Scientist: The surface this binder covers takes in two helical stretches of the target and the loops leading into them. The target is a STAS/SEC14 domain-containing protein from Bacillota, possibly just one domain of it, and the design is a 91-residue minibinder.

Target sequence: MVNYEKNRASYTMKTDKVKKIVHLAASGFFSIEDGESFINDYEKIVKSIPTQDFVLVIDISNDLKPSSPDVAKILAKLLKRYIEVPFKKRFLTSKGNVVAVAQFKRLGKSIPGWQENVEYVNDLNEVYQKL

Starting binder: MSEEERRRERREDYREFALEILEAFRELWARLRRRRDVSERDKRRFRRALRRFLRELRRAMRADDLEAVHRILSRYLVVLFRVQRRFLRGQ

A model of the two together, with the target as the first chain:
């Protein structure tokens, strides 16, 4: 389990080996440093598990603010990596975070496979219902 | 990389970010327009904010004032998040 809280940003990363879920939850306003830390921790997790057996949950429901243009480039790199790593399924949970969803959708339009392989849902309960 | 090239890249980054803010305006409006607990005054205020955003952005882009563009984009992102918090997340 990864826990990060620095300045205006926070994130957690949880690997549930029983349910086969990698849950990435991000909140607040990420700096470049925070985004680079997130990518580094993500890469460590995906190296440690057979990702094809796991469902990825990208959770932006808890007050994640859209990134500034500089940080959005880091976010785009991360979204590419979400597609490149062969997860079983990929969900994005937003729970009314329309503003951040708009950014993810626009960045996703430029990432081959994003629109086809990421399912937008309201919350984690919807993910469980679709397992 | 030349200064001219860096400025061109920054201008493109800001244009792309502006499209994200516009998309957020559109998606928030789609959700708010159906809400009976959102007054017509608040709906008009939201639409005026969109028009103001576009006017300010166009003016700054025509003047090639990238510092103003950045400031405008940042301010309206805050506006959108406040609208979302007030009406969609129950705060």
């Amino acid at each position: 389990m990864v826990n990060y809280e620095k300045n205006r940003a926070s994130y957690t990363m949880k690997t549930d080996k029983v349910k086969k879920i990698v849950h990435l939850a991000a909140s607040g306003f990420f700096s470049i440093e925070d985004g680079e830390s997130f990518i580094n921790d993500y890469e460590k997790i995906v190296k440690s598990i057979p990702t094809q057996d796991f469902v990825l949950v990208i959770d932006i429901s808890n007050d994640l603010k859209p990134s500034s243009p500089d940080v959005a480039k880091i976010l785009a790199k991360l979204l590419k990596r979400y597609i490149e790593v062969p997860f079983k399924k990929r969900f994005l949970t937003s729970k009314g975070n329309v503003v951040a969803v708009a950014q993810f959708k626009r960045l996703g339009k430029s990432i081959p496979g994003w629109q086809e392989n990421v399912e937008y849902v309201n919350d984690l309960n919807e993910v469980y219902q679709k397992l | 990389m030349s200064e001219e090239e860096r400025r061109r890249e920054r201008r493109e980054d800001y244009r792309e970010f502006a499209l994200e803010i516009l998309e957020a305006f559109r998606e928030l409006w789609a959700r708010l327009r159906r809400r009976r607990d959102v007054s017509e005054r608040d709906k008009r205020r939201f639409r005026r904010a969109l028009r103001r955003f576009l006017r300010e952005l166009r003016r700054a882009m025509r003047a090639d004032d990238l510092e103003a563009v950045h400031r405008i984009l940042s301010r309206y992102l805050v506006v959108l998040f406040r609208v979302q918090r007030r009406f969609l997340r129950g705060q």

How do they meet?

Colleague: Binder helix 1 runs past target P69 and K73 and along the helical stretch from V98 to R106. Binder helix 3 faces the target loops around D63 and N97. All structures and outcomes here are model predictions, so experiments might show different effects on binding. Each mutant is compared with the template, meaning the best design so far.

Scientist: What does E23A+E27N do in binder helix 1?

Colleague: It is a poorer predicted binder. In the template, E23 rests against target A102 and E27 against target V98. The mutant cannot be placed reliably, so its contacts are unknown. Shorter side chains may cover that surface less well, and the pair also removes negative charge, but neither substitution can be blamed alone.

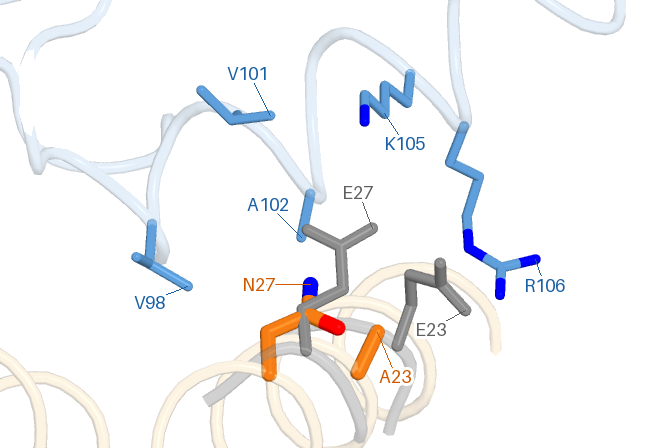
E23A+E27N near target V98, A102 and R106, with old side chains in gray, new ones in orange and target residues in blue. The close-ups each come from a single predicted structure, whose polar contacts are dashed; a bond that most other predictions lack is treated as absent in the text.

Scientist: And Q91D, at the binder's C-terminus?

Colleague: The prediction is essentially unchanged. Neither glutamine nor aspartate keeps a steady contact with the target, and the template stays as it is.

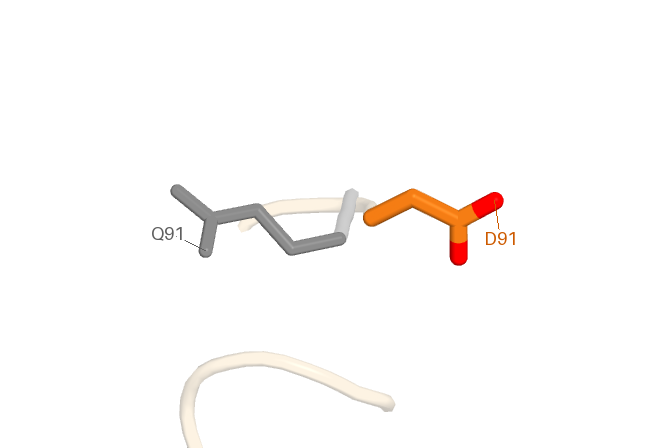
Q91D, with no target residue close enough to be drawn.

Scientist: How about E20A+L88Y, in helices 1 and 3?

Colleague: That comes out about level in the prediction and is not kept. Binder A20 still lies against target Q103 and R106, but lacks the hydrogen bond E20 makes to Q103. Binder L88 rests on target V98, whereas Y88 only grazes G96. Binder R89 also loses its hydrogen bond to the target S61 backbone. Either these losses matter little or the substitutions offset each other.

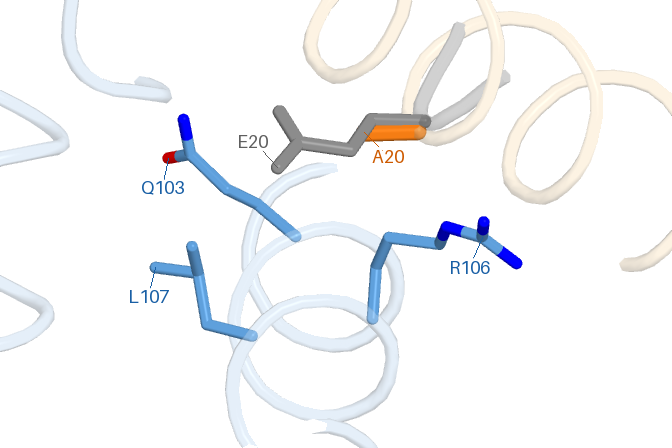
The E20A substitution beside target Q103, R106 and L107.

Scientist: What happens with E16Y in helix 1?

Colleague: It comes out behind in the prediction. Binder E16 only brushes target R106, and the tyrosine mutant has no dependable placement. Losing an acid near that arginine may be the cost, though so light a contact explains little.

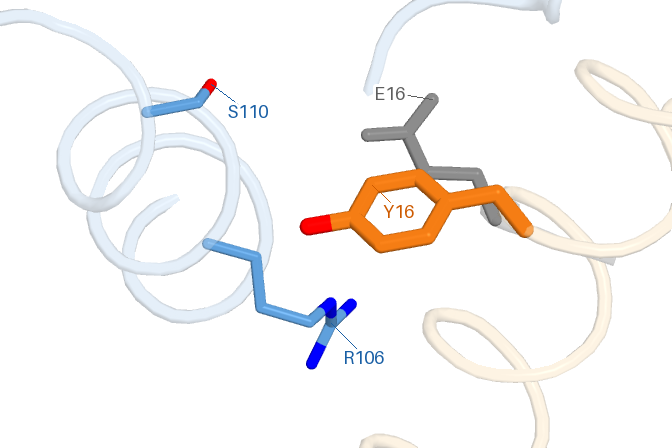
E16Y near target R106 and S110.

Scientist: What about F81L in helix 3?

Colleague: This is a better predicted binder, and it becomes the template. Binder F81 lies against target D63 and K65, both charged, while L81 contacts V99 instead. Leucine against valine is a natural hydrophobic pairing, which plausibly explains the gain. It comes even though binder R89 loses its hydrogen bond to the target S61 backbone.

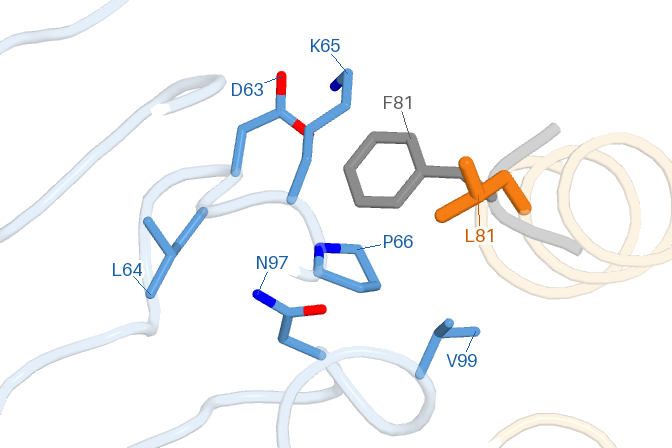
F81L among target D63, K65, P66 and V99.

Scientist: And L80V, next door?

Colleague: The mutant comes out far behind in the prediction. Binder L80 skims target V99, and V80 actually makes fuller contact with it, so the contacts don't explain the drop. Valine branches close to the backbone and suits helices less well than leucine, so the problem may lie within the binder.

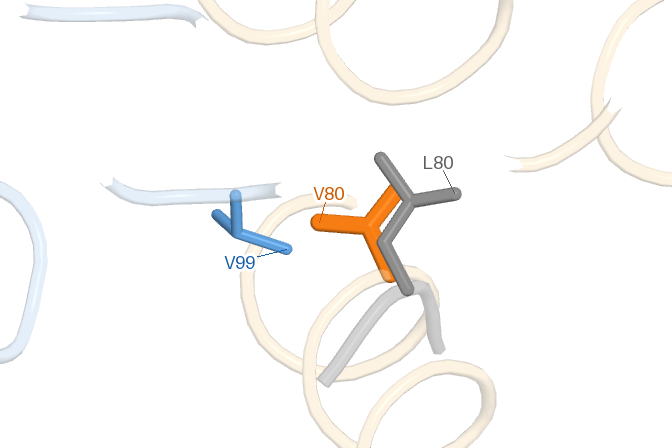
L80V beside target V99.

Scientist: How does E20R+L28W fare in helix 1?

Colleague: It is a much poorer predicted binder. In this template, binder E20 hydrogen-bonds to target Q103 and forms a salt bridge with R106, while binder L28 rests on target V98. The mutant's position is uncertain. Arginine could repel R106 and tryptophan could crowd V98, but their effects cannot be separated.

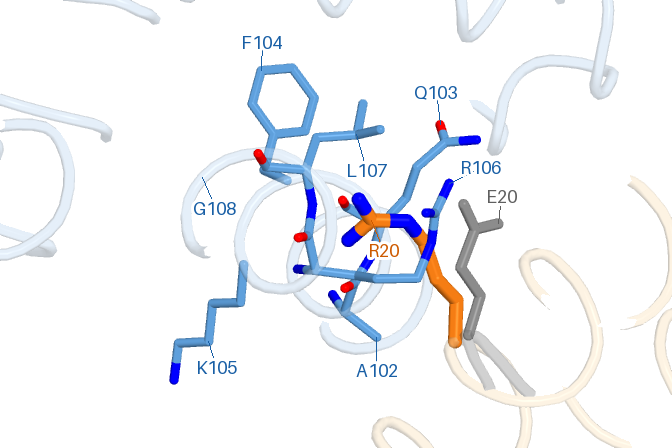
E20R, with the mutant laid onto the template's pose, near target Q103, R106 and L107.

Scientist: What if position 81 changes again, with L81K?

Colleague: That falls far behind in the prediction. Binder L81 sits against target V99, and with lysine no trustworthy arrangement emerges. Putting a charge against that nonpolar side chain is probably costly, which fits the hydrophobic reading of F81L.

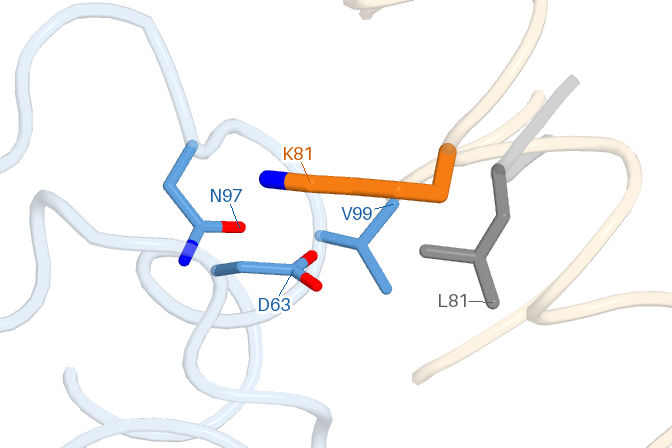
L81K near target D63, N97 and V99.

Scientist: And Q84E, about a turn along helix 3?

Colleague: A much poorer predicted binder results. Binder Q84 nestles against target N97 and V99, hydrogen-bonding to N97 and to the backbone of V98 and V99. The mutant cannot be positioned with confidence. Glutamate has nearly the same shape, but it cannot donate hydrogen bonds as the amide does, and it brings a charge into a close-fitting spot. Either could explain the loss.

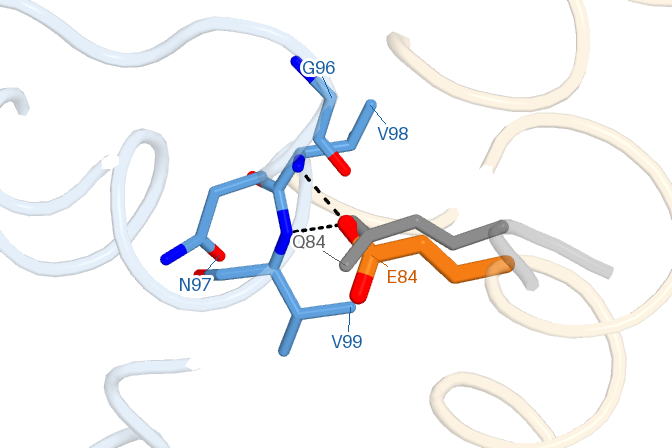
Q84E beside target N97, V98 and V99.

Scientist: What does L54I do in helix 2?

Colleague: It leaves the prediction about where it was. Neither side chain contacts the target consistently, and the template keeps L54.

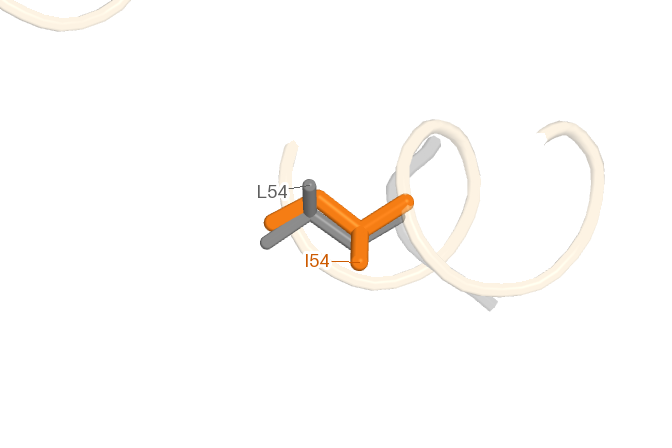
L54I, with no target residue near enough to appear.

Scientist: Back in helix 1, what about E20S?

Colleague: It is a far better predicted binder and becomes the new template. Binder S20 still lies against target Q103 and R106, but gives up glutamate's hydrogen bond to Q103 and salt bridge to R106. The contacts alone don't account for the gain. Perhaps a small side chain lets the helix settle more comfortably, or avoids partly burying a charge. Alanine appeared here only alongside L88Y, so smallness alone is untested.

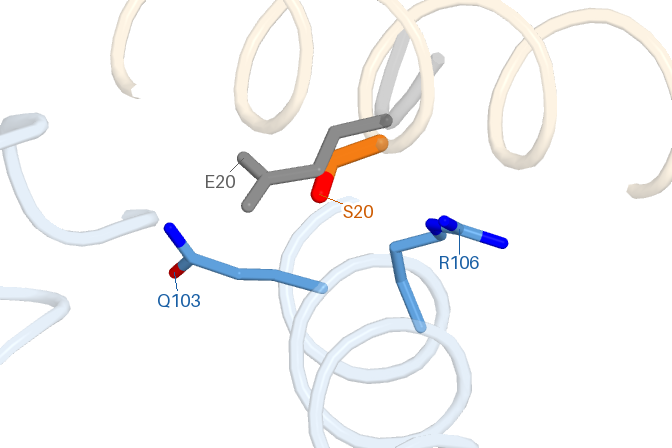
E20S beside target Q103 and R106.

Scientist: And its neighbor, L19D?

Colleague: This mutant is a poorer predicted binder. Binder L19 lies against target R106, and D19 keeps that contact while adding a salt bridge. Leucine may suit the nonpolar stem of the arginine better, and aspartate tends to weaken a helix. An added salt bridge does not guarantee a predicted gain.

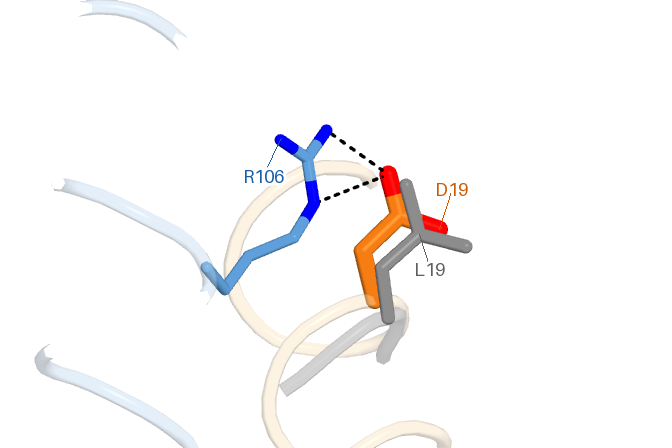
L19D beside target R106.

Scientist: What about R89H, in the binder's tail?

Colleague: There is little predicted difference. Binder R89 has no lasting target contact in this template, and histidine gains none, so R89 stays.

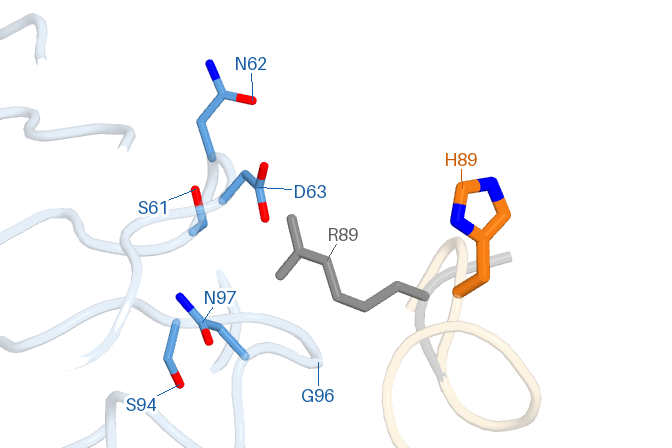
R89H near target S61, D63 and G96.

Scientist: How does E16T do in helix 1?

Colleague: It lands far behind in the prediction. In this template, binder E16 forms a salt bridge with target R106, whereas T16 only brushes R106 and L107. Binder Q84 also loses its hydrogen bond to target N97, while binder F17 gains contact with target S68, and binder H70 and L73 with target P69. That suggests the binder shifts when it loses the charge pairing, and the new contacts fail to compensate.

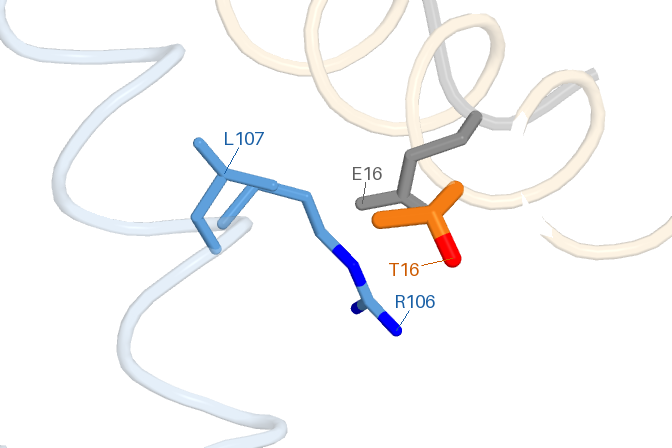
E16T near target R106 and L107.

Scientist: And L88G, at the end of helix 3?

Colleague: Here we get a much poorer predicted binder. Binder L88 rests on target V98, while glycine just grazes G96. The tyrosine in E20A+L88Y also lost V98 without an overall penalty, so that contact may not be the whole story. Having no side chain could leave a gap and loosen the helix end.

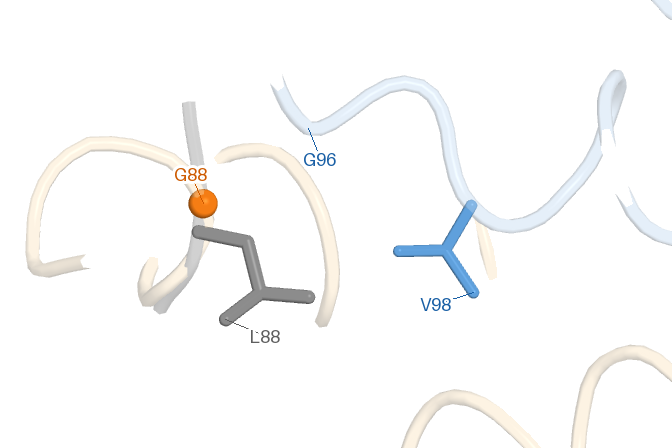
L88G near target G96 and V98.

Scientist: What happens with E23D in helix 1?

Colleague: It comes out ahead in the prediction and is carried forward. Binder E23 lies against target A102, whereas the shorter D23 forms a salt bridge with R106. Elsewhere, binder L81 gains contact with target K65, and binder E27 loses a salt bridge to target K105. Aspartate seems to hold the same charge in a more useful place.

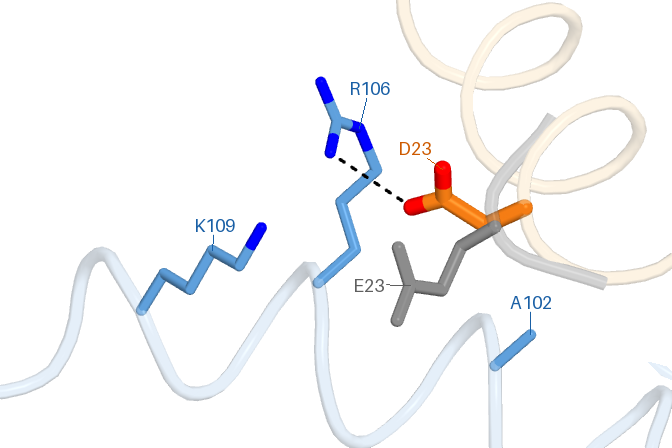
E23D near target A102, R106 and K109.

Scientist: What about R89L in the tail?

Colleague: The two designs come out roughly even in the prediction. Binder R89 now brushes target D63, while L89 settles against G96, as does binder L88. The added contact brings no clear benefit, and the template keeps arginine.

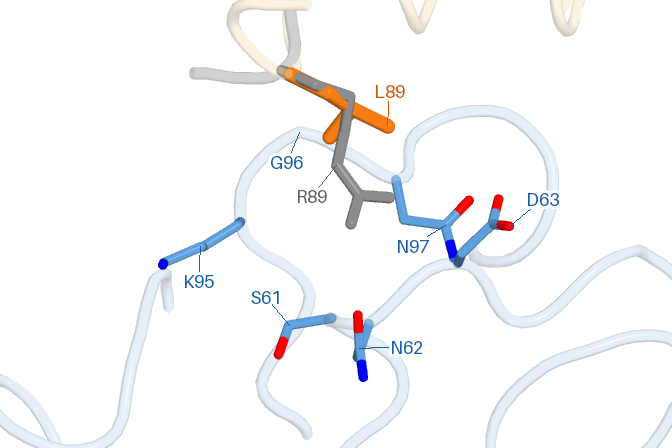
R89L near target D63, K95 and G96.

Scientist: And E9D, early in helix 1?

Colleague: It is neither a better nor a poorer predicted binder. Binder E9 forms a salt bridge with target K73, and D9 has no steady contact. That bridge seems dispensable, perhaps because binder D13 can also pair with K73. E9 remains.

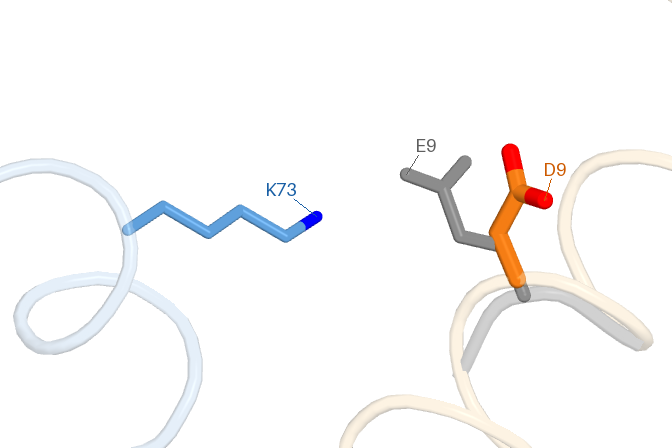
E9D near target K73.

Scientist: What does E16T+L88I do, in helices 1 and 3?

Colleague: The pair comes out ahead in the prediction and becomes the template. Binder T16 gives up the salt bridge to target R106, only skimming R106 and L107. Binder I88 rests against target G96 where leucine contacted V98, and binder L81 loses its contact with target K65. E16T alone was very costly earlier, but that template lacked D23, which may now supply the acid R106 needs. L88I is never tested alone, so neither substitution can take the credit.

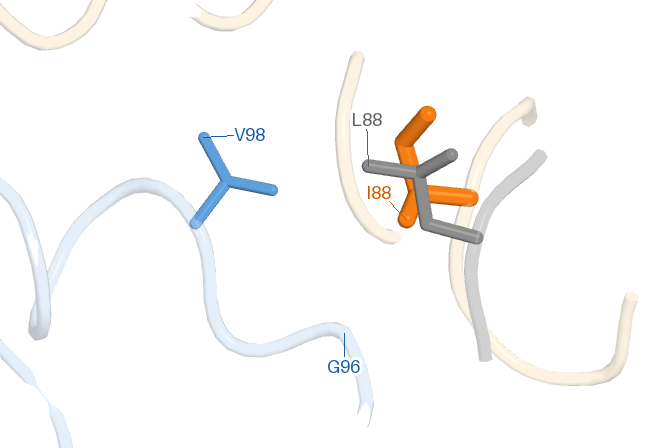
The L88I substitution near target G96 and V98.

Scientist: Which design is best overall?

Colleague: That one, carrying E16T+E20S+E23D+F81L+L88I. It is a far better predicted binder than the starting design, and its interface is modelled with confidence.

Final binder: MSEEERRRERREDYRTFALSILDAFRELWARLRRRRDVSERDKRRFRRALRRFLRELRRAMRADDLEAVHRILSRYLVVLLRVQRRFIRGQ

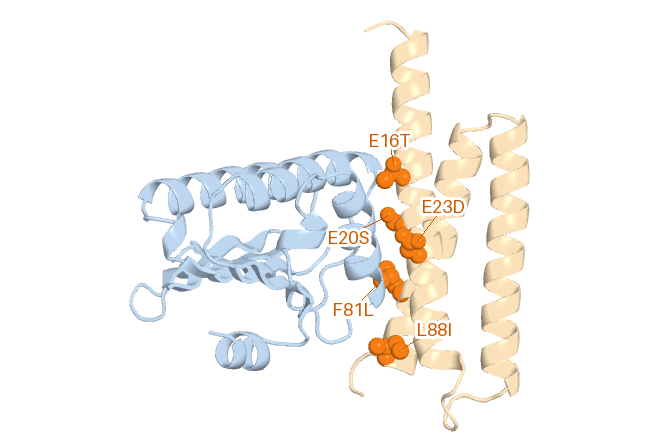
The whole final complex, with the target in pale blue, the binder in pale orange and side chains that differ from the start as orange spheres.

Scientist: So what does this target want from a binder?

Colleague: The predictions favor nonpolar cover around target V98 and V99, with a well-placed amide beside it. That means leucine at binder position 81 over phenylalanine or lysine, and glutamine at 84 to hydrogen-bond with target N97 and the neighboring backbone. They also favor leucine over valine at 80, and a substantial side chain such as leucine or isoleucine at 88 over glycine.

Around target Q103 and R106, they favor serine at binder position 20, leucine at 19 and aspartate at 23. An acid paired with R106 seems useful, but placement matters, since acids at 19 and 20 fare worse than the alternatives just named. Removing the acid at 16 comes out ahead only with D23 and I88 present.

Binder A24, E27, L28 and R31 complete the cover of V98 and V99. Binder Y14 and F17 meet target P69, L77 meets P66, and D13 pairs with K73, though none of these is varied alone. Positions 9, 54, 89 and 91 tolerate the substitutions tried. The predictions argue against charge at 81 or 84, against the paired changes E23A+E27N and E20R+L28W, and against adding a salt bridge simply because one can form.